# A nanobody against the cupin domain of a *Zooshikella ganghwensis* protein

A binder at this site has to satisfy exposed backbone groups along a β-strand, cover aromatic and aliphatic side chains, and accommodate the charged residues around them. The target is the quercetin 2,3-dioxygenase C-terminal cupin domain-containing protein of *Zooshikella ganghwensis*, possibly a single domain of it. All structures and binding effects described here are computed, and none is measured.

Target sequence: MMHQDAWLYRLRLAPNETMRLSTKNRTGYLHIISGQALLAGQQFTSGDGLGNFSQTPLHLTAGKEGLEGLWFDLPK

Starting nanobody: QVQLVESGGGLVQAGDSLRLSCAASGRTGGIYVMAWFRQAPGKEREFVAAIIWVIGSPYYADSVRGRFTISKDNAKNTVNLRMNSLKSEDTAIYYCAAPADIDVMPVGDEDYYYYWGQGTQVTVSS

Predicted complex (target, then binder):
């Protein structure tokens, strides 16, 4: 029996679609594969990585080309 | 398709260090996690360590935390496992593994890993 405390999620958002991300007591990392992501008034694109998100829910918005990315949900 | 090849195993004494390498080849552009598992004689295969390929963030099983270090070498397309302070309990065949294109996985669960190397033997004598 093995305890697993790290998770990988593939994200696929349609153009302008939004998604809520939570980091309560954990660390999240977002990696952009293709498209664009708008977060906290800033735009991120292919190859960008974002870590150490706040402890409150974040709102992620895909750009005009949509968004494909990876969300890593990690222990602190 | 992806091929994984482990190297660096051998016979060492307790307290020694050893470095394993995993070379990845083929269509590796969709690989975002690589992990090491091990299987000791008569035991089930168990998770050892994983690295998130694009950011280099490591994760370890409790039994090896503080003694083993996983890292990647982007220039050589390899993942390395530096094993320090080896114990006889570390004796096992060590496997490198990577998932296929999947949407959700727990990083340490072997059932989510599709690509596997053939393994390299590490034997730690006391």
């Amino acid at each position: 029996m093995m305890h697993q405390d790290a998770w990988l999620y593939r994200l696929r958002l349609a153009p302008n679609e939004t998604m809520r991300l939570s980091t309560k007591n954990r660390t999240g990392y977002l990696h952009i594969i293709s498209g664009q992501a708008l977060l906290a008034g800033q735009q991120f694109t292919s190859g960008d990585g974002l870590g150490n998100f706040s402890q409150t829910p974040l709102h992620l918005t895909a750009g005009k080309e949509g968004l494909e990315g990876l969300w890593f949900d990690l222990p602190k | 398709q992806v091929q994984l090849v482990e190297s660096g195993g051998g016979l060492v004494q307790a307290g020694d260090s050893l470095r394993l390498s995993c070379a990845a080849s083929g269509r590796t552009g969709g690989i975002y996690v690589m992990a090491w598992f091990r299987q000791a004689p008569g035991k089930e295969r168990e998770f050892v360590a994983a690295i998130i390929w694009v950011i280099g963030s490591p994760y370890y099983a409790d039994s090896v935390r503080g003694r083993f270090t996983i890292s990647k070498d982007n220039a050589k397309n390899t993942v390395n496992l530096r094993m320090n302070s080896l114990k006889s309990e570390d004796t096992a065949i060590y496997y490198c593994a990577a998932p296929a294109d999947i949407d959700v996985m727990p990083v340490g669960d072997e059932d989510y890993y599709y690509y596997w190397g053939q393994g390299t033997q590490v034997t730690v004598s006391s």

Numbering is sequential along each chain and follows no antibody scheme. Every edit is to the nanobody, and residues of the other chain are marked as the target's. Initially, CDR3 pairs with the backbone of target Ala6, Leu8 and Arg10, while CDR1 and CDR2 cover a largely hydrophobic face. Each trial is compared with the working design, the best one so far.

## The CDR3 strand and its neighbours

Trial 1 makes Met105Phe, at a residue that pairs with target Leu8 through the backbone and rests against its side chain. The variant ranks lower and has no reliable pose. A rigid ring may fit these surroundings less easily than flexible methionine.

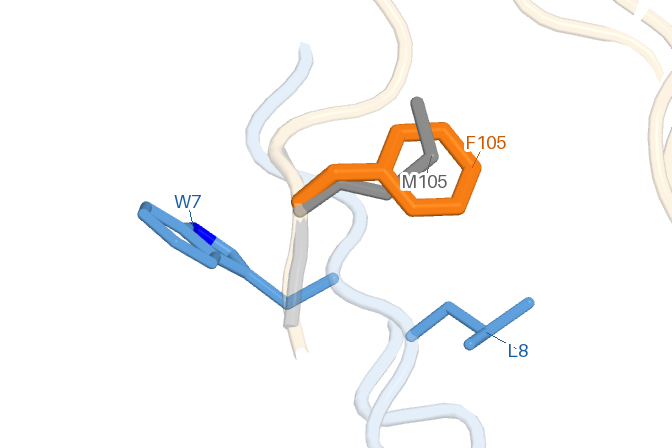
Met105Phe beside target Trp7 and Leu8, with the old side chain gray, the new one orange and target residues blue. In every panel, a dashed line is a polar contact in that particular model; the text counts only contacts that most of the models share.

Trial 2 combines Ile52Lys/Val104Ile/Asp109Asn. Ile52 lies against target Phe72, Val104 covers target Trp7 and Tyr9, and Asp109 grazes target Gln4. The set is predicted to be damaging, and its placement is uncertain. Lysine on a hydrophobic face is a plausible cause, though no edit is isolated.

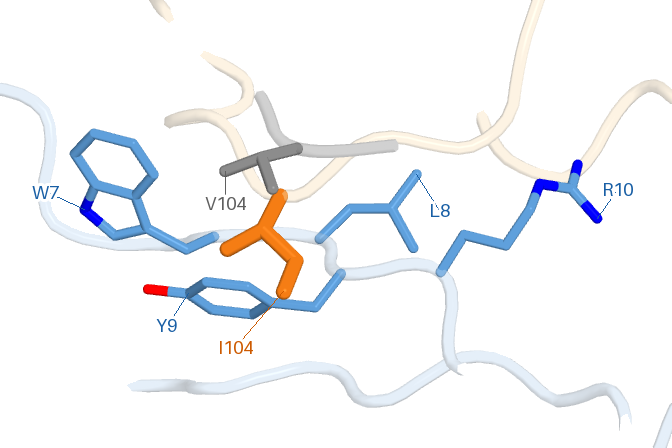
Val104Ile, laid onto the earlier design's pose, near target Trp7, Leu8, Tyr9 and Arg10.

In trial 3, Val107Gln replaces a residue that pairs with target Ala6 and contacts both Ala6 and Trp7. It ranks worse, with no dependable binding geometry. Valine favors strand conformations, so a longer, polar side chain may weaken both pairing and packing.

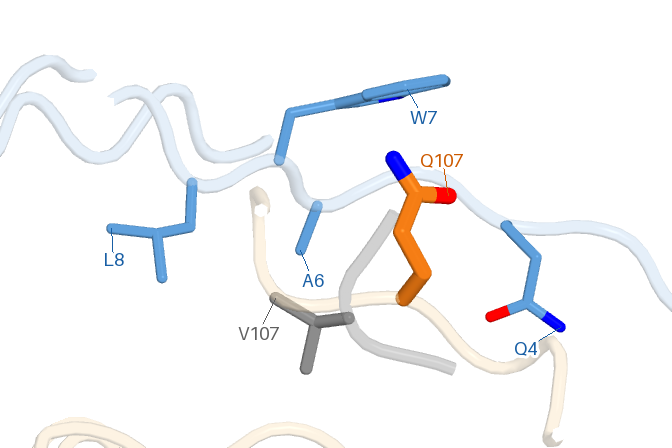
Val107Gln, laid onto the earlier design's pose, near target Gln4, Ala6, Trp7 and Leu8.

Trial 4 tests Tyr59Phe/Ile102Leu/Asp103Tyr/Asp109Tyr. Tyr59 meets target Ala6 and Pro75, Asp103 pairs with and leans on target Arg10, and Ile102 and Asp109 brush target Arg10 and Gln4, respectively. The variant is expected to be a weaker binder. Without a trustworthy pose, the contacts offer no explanation, and the starting nanobody remains the working design.

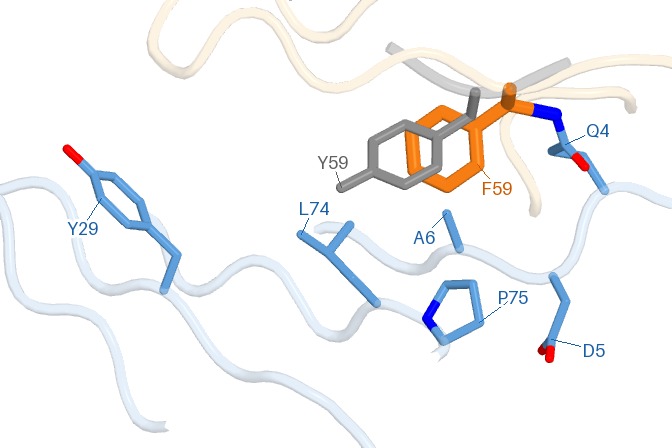
Tyr59Phe among target Gln4, Asp5, Ala6, Tyr29, Leu74 and Pro75.

## The ends of the paired strand

Trial 5 introduces Tyr59Phe/Val104Glu/Gly108Met. Tyr59 sits against target Ala6 and Pro75, Val104 against target Trp7 and Tyr9, and Gly108 only just reaches target Gln4. The combination ranks higher and becomes the working design. Phe59 now meets target Asp5 and Pro75, and Met108 packs against Asp5. The backbones of Met108 and Val107 hydrogen-bond to that aspartate, although Glu104 and Val107 lose touch with target Trp7. The new anchoring at Asp5 may outweigh that loss.

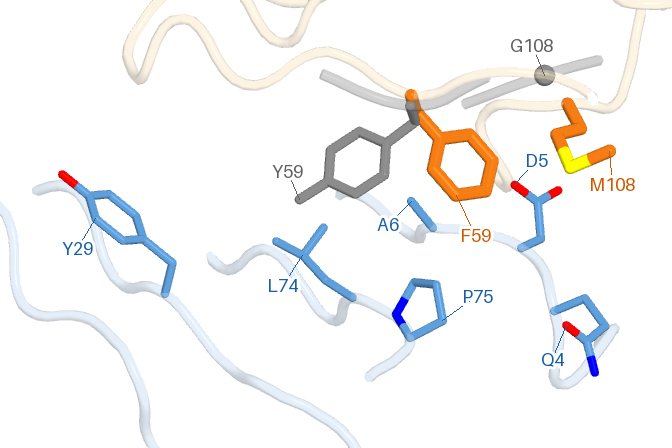
Tyr59Phe and Gly108Met near target Gln4, Asp5, Ala6, Tyr29, Leu74 and Pro75.

Trial 6 makes Asp103Glu, where the aspartate pairs with target Arg10 and by now forms a salt bridge with target Arg12. The edit is predicted to stabilize the complex and is kept. Both interactions persist, so the extra methylene perhaps lets the carboxylate reach Arg12 with less strain.

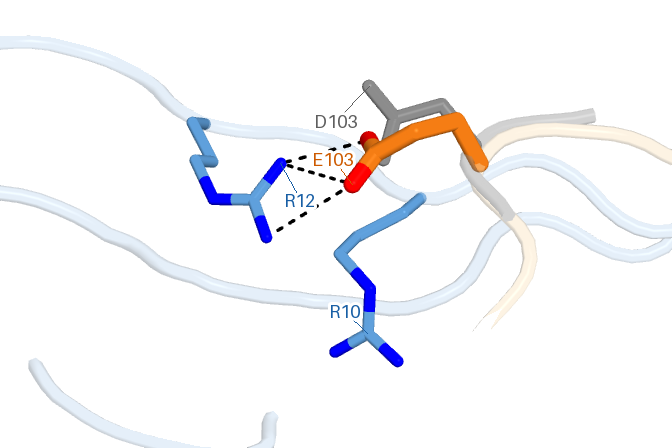
Asp103Glu beside target Arg10 and Arg12.

## The CDR1 and CDR2 face

Trial 7 applies Ile52Thr/Ile55Thr/Asp101Thr/Val107Phe. The isoleucines cover target Phe72 and Tyr29, respectively, Asp101 skims target Arg10, and Val107 bonds to target Asp5 and Ala6. This variant ranks far lower and cannot be placed with confidence. Threonines would cover the aromatic rings less well, and phenylalanine may crowd the strand, but these effects cannot be separated.

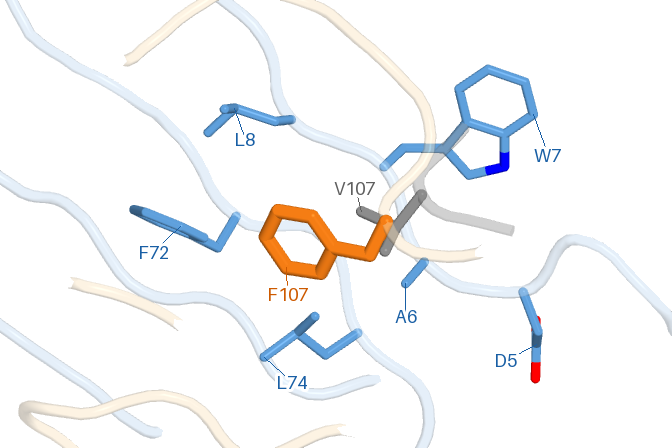
Val107Phe among target Asp5, Ala6, Trp7, Leu8, Phe72 and Leu74.

Trial 8 makes Tyr32Asn/Val54Thr/Ile55Arg/Met108Leu. Tyr32 contacts target Ile33 and Leu70, Val54 target His31 and Phe72, Ile55 target Tyr29, and Met108 target Asp5. The set is predicted to be severely damaging, again without a reliable pose. Making this much of a hydrophobic patch polar probably removes much of the benefit of burying it.

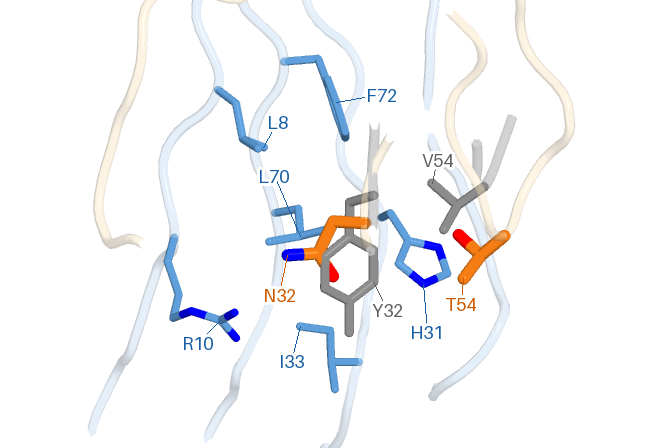
Tyr32Asn and Val54Thr near target Leu8, Arg10, His31, Ile33, Leu70 and Phe72.

## The rim of the interface

Trial 9 combines Ser57Arg/Asp101Val/Pro106Arg. Ser57 has no lasting contact, Asp101 lightly touches target Arg10, and Pro106 rests on target Trp7. The set is predicted to be advantageous and is carried forward. Arg57 hydrogen-bonds to the backbone of target Pro75, Arg106 spans target Met2 and Trp7, and Val101 stays marginal. The long arginines may help by reaching more of the target.

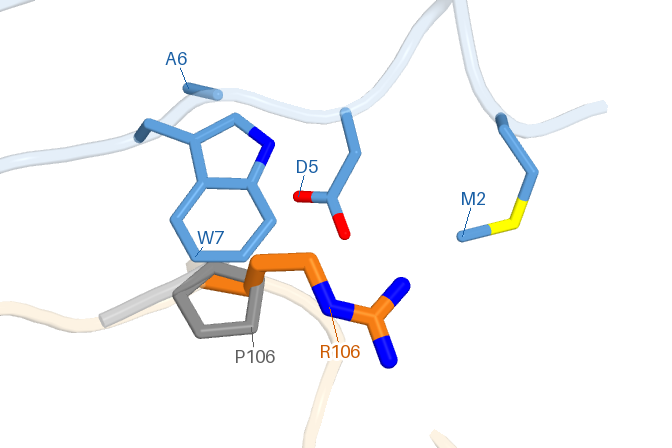
Pro106Arg with target Met2, Asp5, Ala6 and Trp7.

Trial 10 tests Glu103Tyr/Arg106Ser/Tyr112Gly. Glu103 engages target Arg10 and Arg12, Arg106 lies on target Met2 and Trp7, and Tyr112 has no steady partner. The edits are predicted to be tolerated, with no clear gain, and are not kept. Tyr103 retains the backbone pairing and packs against Arg10 but lacks the salt bridge. Ser106 gives up Met2, keeps Trp7 and hydrogen-bonds to target Asp5, while Val33 and Glu104 gain target Leu8 and Trp7, respectively. Gains and losses may cancel.

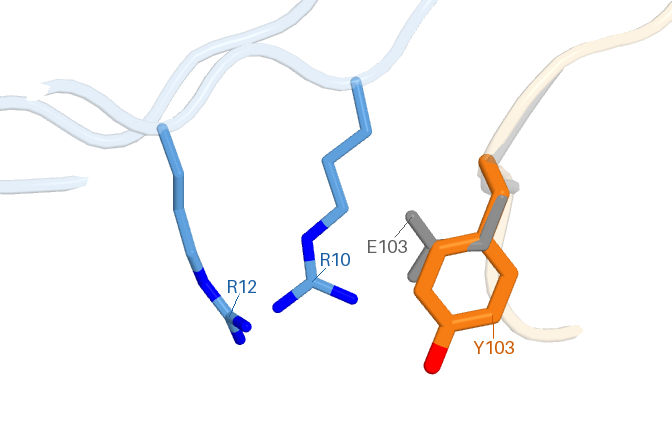
Glu103Tyr beside target Arg10 and Arg12.

Trial 11 makes Gly29Asp, at a CDR1 position with no persistent target contact. The variant ranks about level, so the working design stands. Asp29 also finds no partner, which probably explains the neutral result, although Glu104 picks up target Trp7.

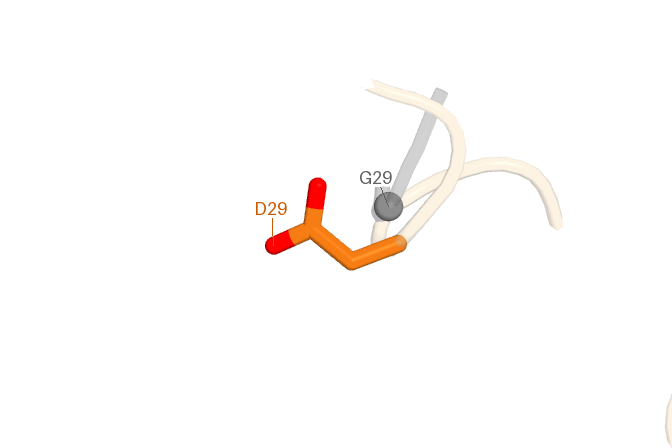
Gly29Asp, with no target residue close enough to be drawn.

## Side chains along CDR2 and CDR3

Trial 12 introduces Val54Arg/Ala100Ser/Glu104Ile/Met108Ser. Val54 touches target His31 and Phe72, Ala100 has no regular contact, Glu104 meets target Tyr9, and Met108 lies along target Gln4 and Asp5. The set is predicted to destabilize the complex. Ile104 covers target Trp7 as well as Tyr9, but Arg54 loses Phe72. Ser108 hydrogen-bonds to Asp5 without methionine's packing, and Val107 loses its bond to that residue. The reduced packing at 54 and 108 may be responsible.

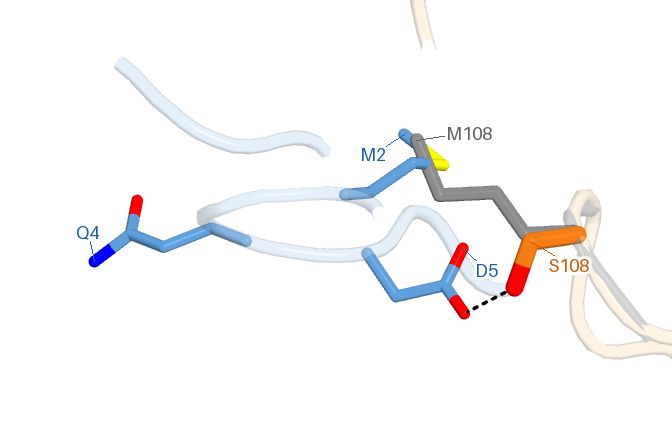
Met108Ser near target Met2, Gln4 and Asp5.

Trial 13 applies Trp53Leu/Gly56Ser/Met105Phe/Asp111Asn. Of the old residues, only Met105 has a steady contact, with target Leu8. The variant ranks better and becomes the working design. Phe105 keeps both pairing and packing with Leu8, while Ile55, Glu103 and Glu104 gain packing against target Phe72, Arg10 and Trp7, respectively. Because Met105Phe alone ranked lower in trial 1, its effect appears to depend on context, or the accompanying edits outweigh it.

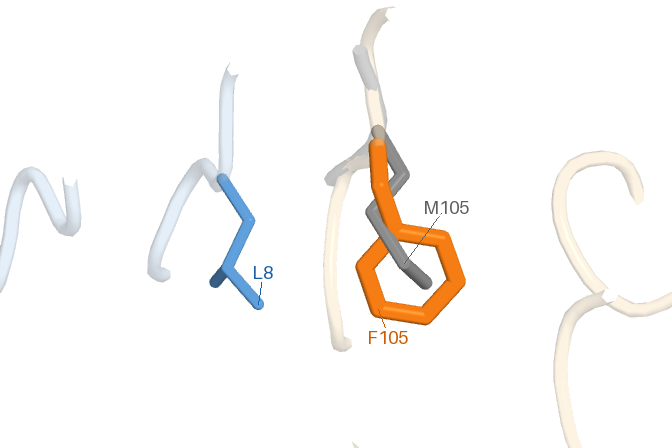
Met105Phe against target Leu8.

Trial 14 makes Phe59Leu/Phe105Gln/Met108Glu. Phe59 contacts target Ala6 and Pro75, Phe105 target Leu8, and Met108 target Gln4 and Asp5. A weaker binder is expected. Leu59 keeps its partners, and Glu108 hydrogen-bonds to the backbone of target Asp5 and Ala6, but Gln105 retains only the backbone pairing with Leu8. Ile52 and Arg57 gain target Leu74, whereas Tyr32, Ile55 and Ile102 lose target Ile33, Phe72 and Leu70, respectively. The polar residue at 105 may loosen the hydrophobic centre.

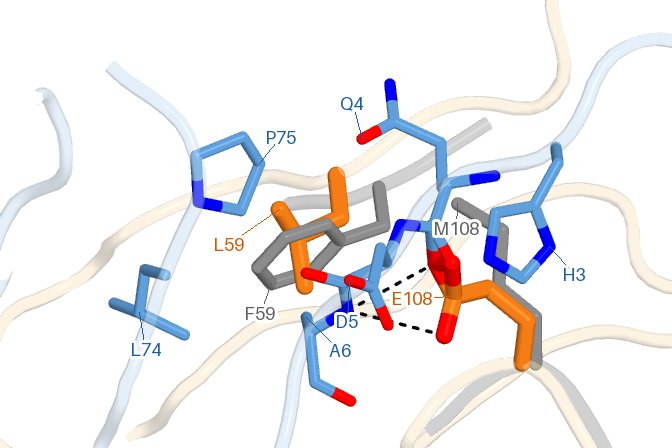
Met108Glu and Phe59Leu near target His3, Gln4, Asp5, Ala6, Leu74 and Pro75.

Trial 15 tests Gly29Asp on the current working design, where the glycine still has no stable target contact. The ranking is essentially unchanged, and the edit is set aside. Asp29 again appears too remote to contribute.

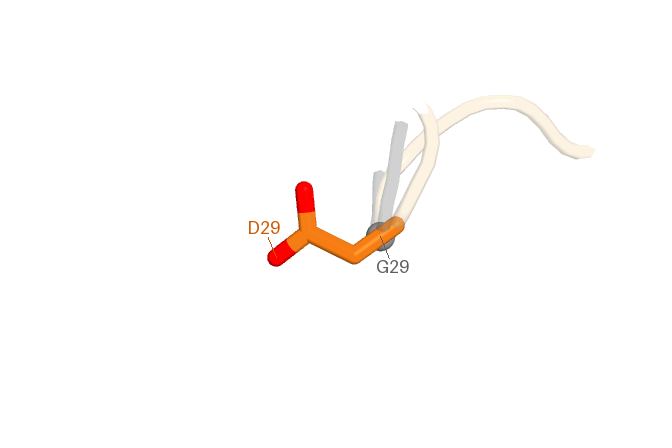
Gly29Asp, with no target residue within drawing range.

Trial 16 combines Pro58Thr/Ala100Gly/Glu104Ile/Glu110Lys. Glu104 lies on target Trp7 and Tyr9, and the others have no consistent partners. The variant ranks higher and is adopted. Ile104 keeps the same neighbours, and the other new residues remain unengaged. Isoleucine plausibly suits the rings better than a carboxylate does, but it also appeared in the lower-ranked trials 2 and 12 and cannot be credited alone.

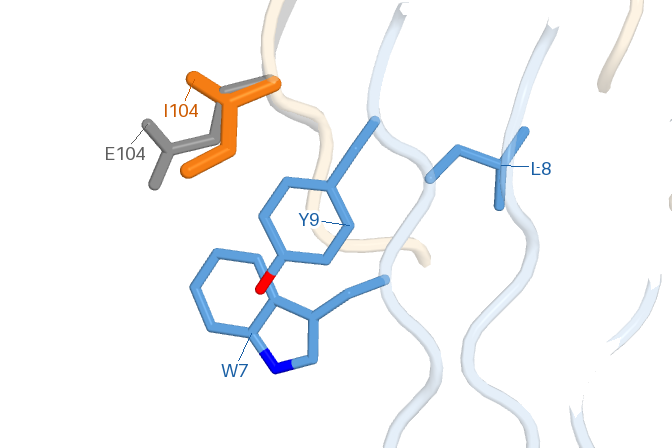
Glu104Ile beside target Trp7, Leu8 and Tyr9.

## What the target favors

The trial 16 design is the best overall, carrying the edits of trials 5, 6, 9, 13 and 16. It ranks far above the start, and its interface is predicted with confidence.

Final nanobody: QVQLVESGGGLVQAGDSLRLSCAASGRTGGIYVMAWFRQAPGKEREFVAAIILVISRTFYADSVRGRFTISKDNAKNTVNLRMNSLKSEDTAIYYCAAPGVIEIFRVMDKNYYYYWGQGTQVTVSS

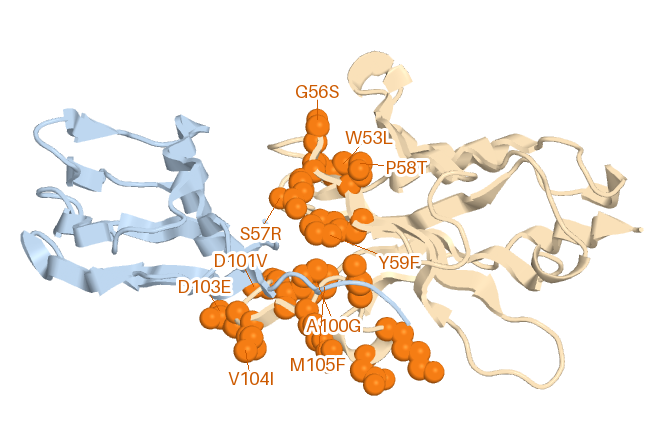
The final complex, with the target pale blue, the binder pale orange and side chains that differ from the start as orange spheres.

The predictions favor a CDR3 strand whose positions 103, 105 and 107 pair with target Arg10, Leu8 and Ala6. Glutamate outranks aspartate at 103, facing target Arg12, although a tyrosine-containing variant is tolerated. The best design covers target Leu8 with Phe105 and Ile102, and target Trp7 and Tyr9 with Ile104. Compact Val107 and long Met108 hold the end at target Asp5, where Arg106 finally adds a salt bridge.

Beside the strand, the predictions favor aromatic or aliphatic residues at 32, 52, 54 and 55, over target Tyr29, His31, Ile33, Leu70 and Phe72, with Phe59 and Arg57 at target Pro75. They argue against polar or charged replacements on that face, glutamine at 105, larger side chains at 107 and loss of packing at 108. Most of these preferences are inferred from combined edits and remain tentative for any single position.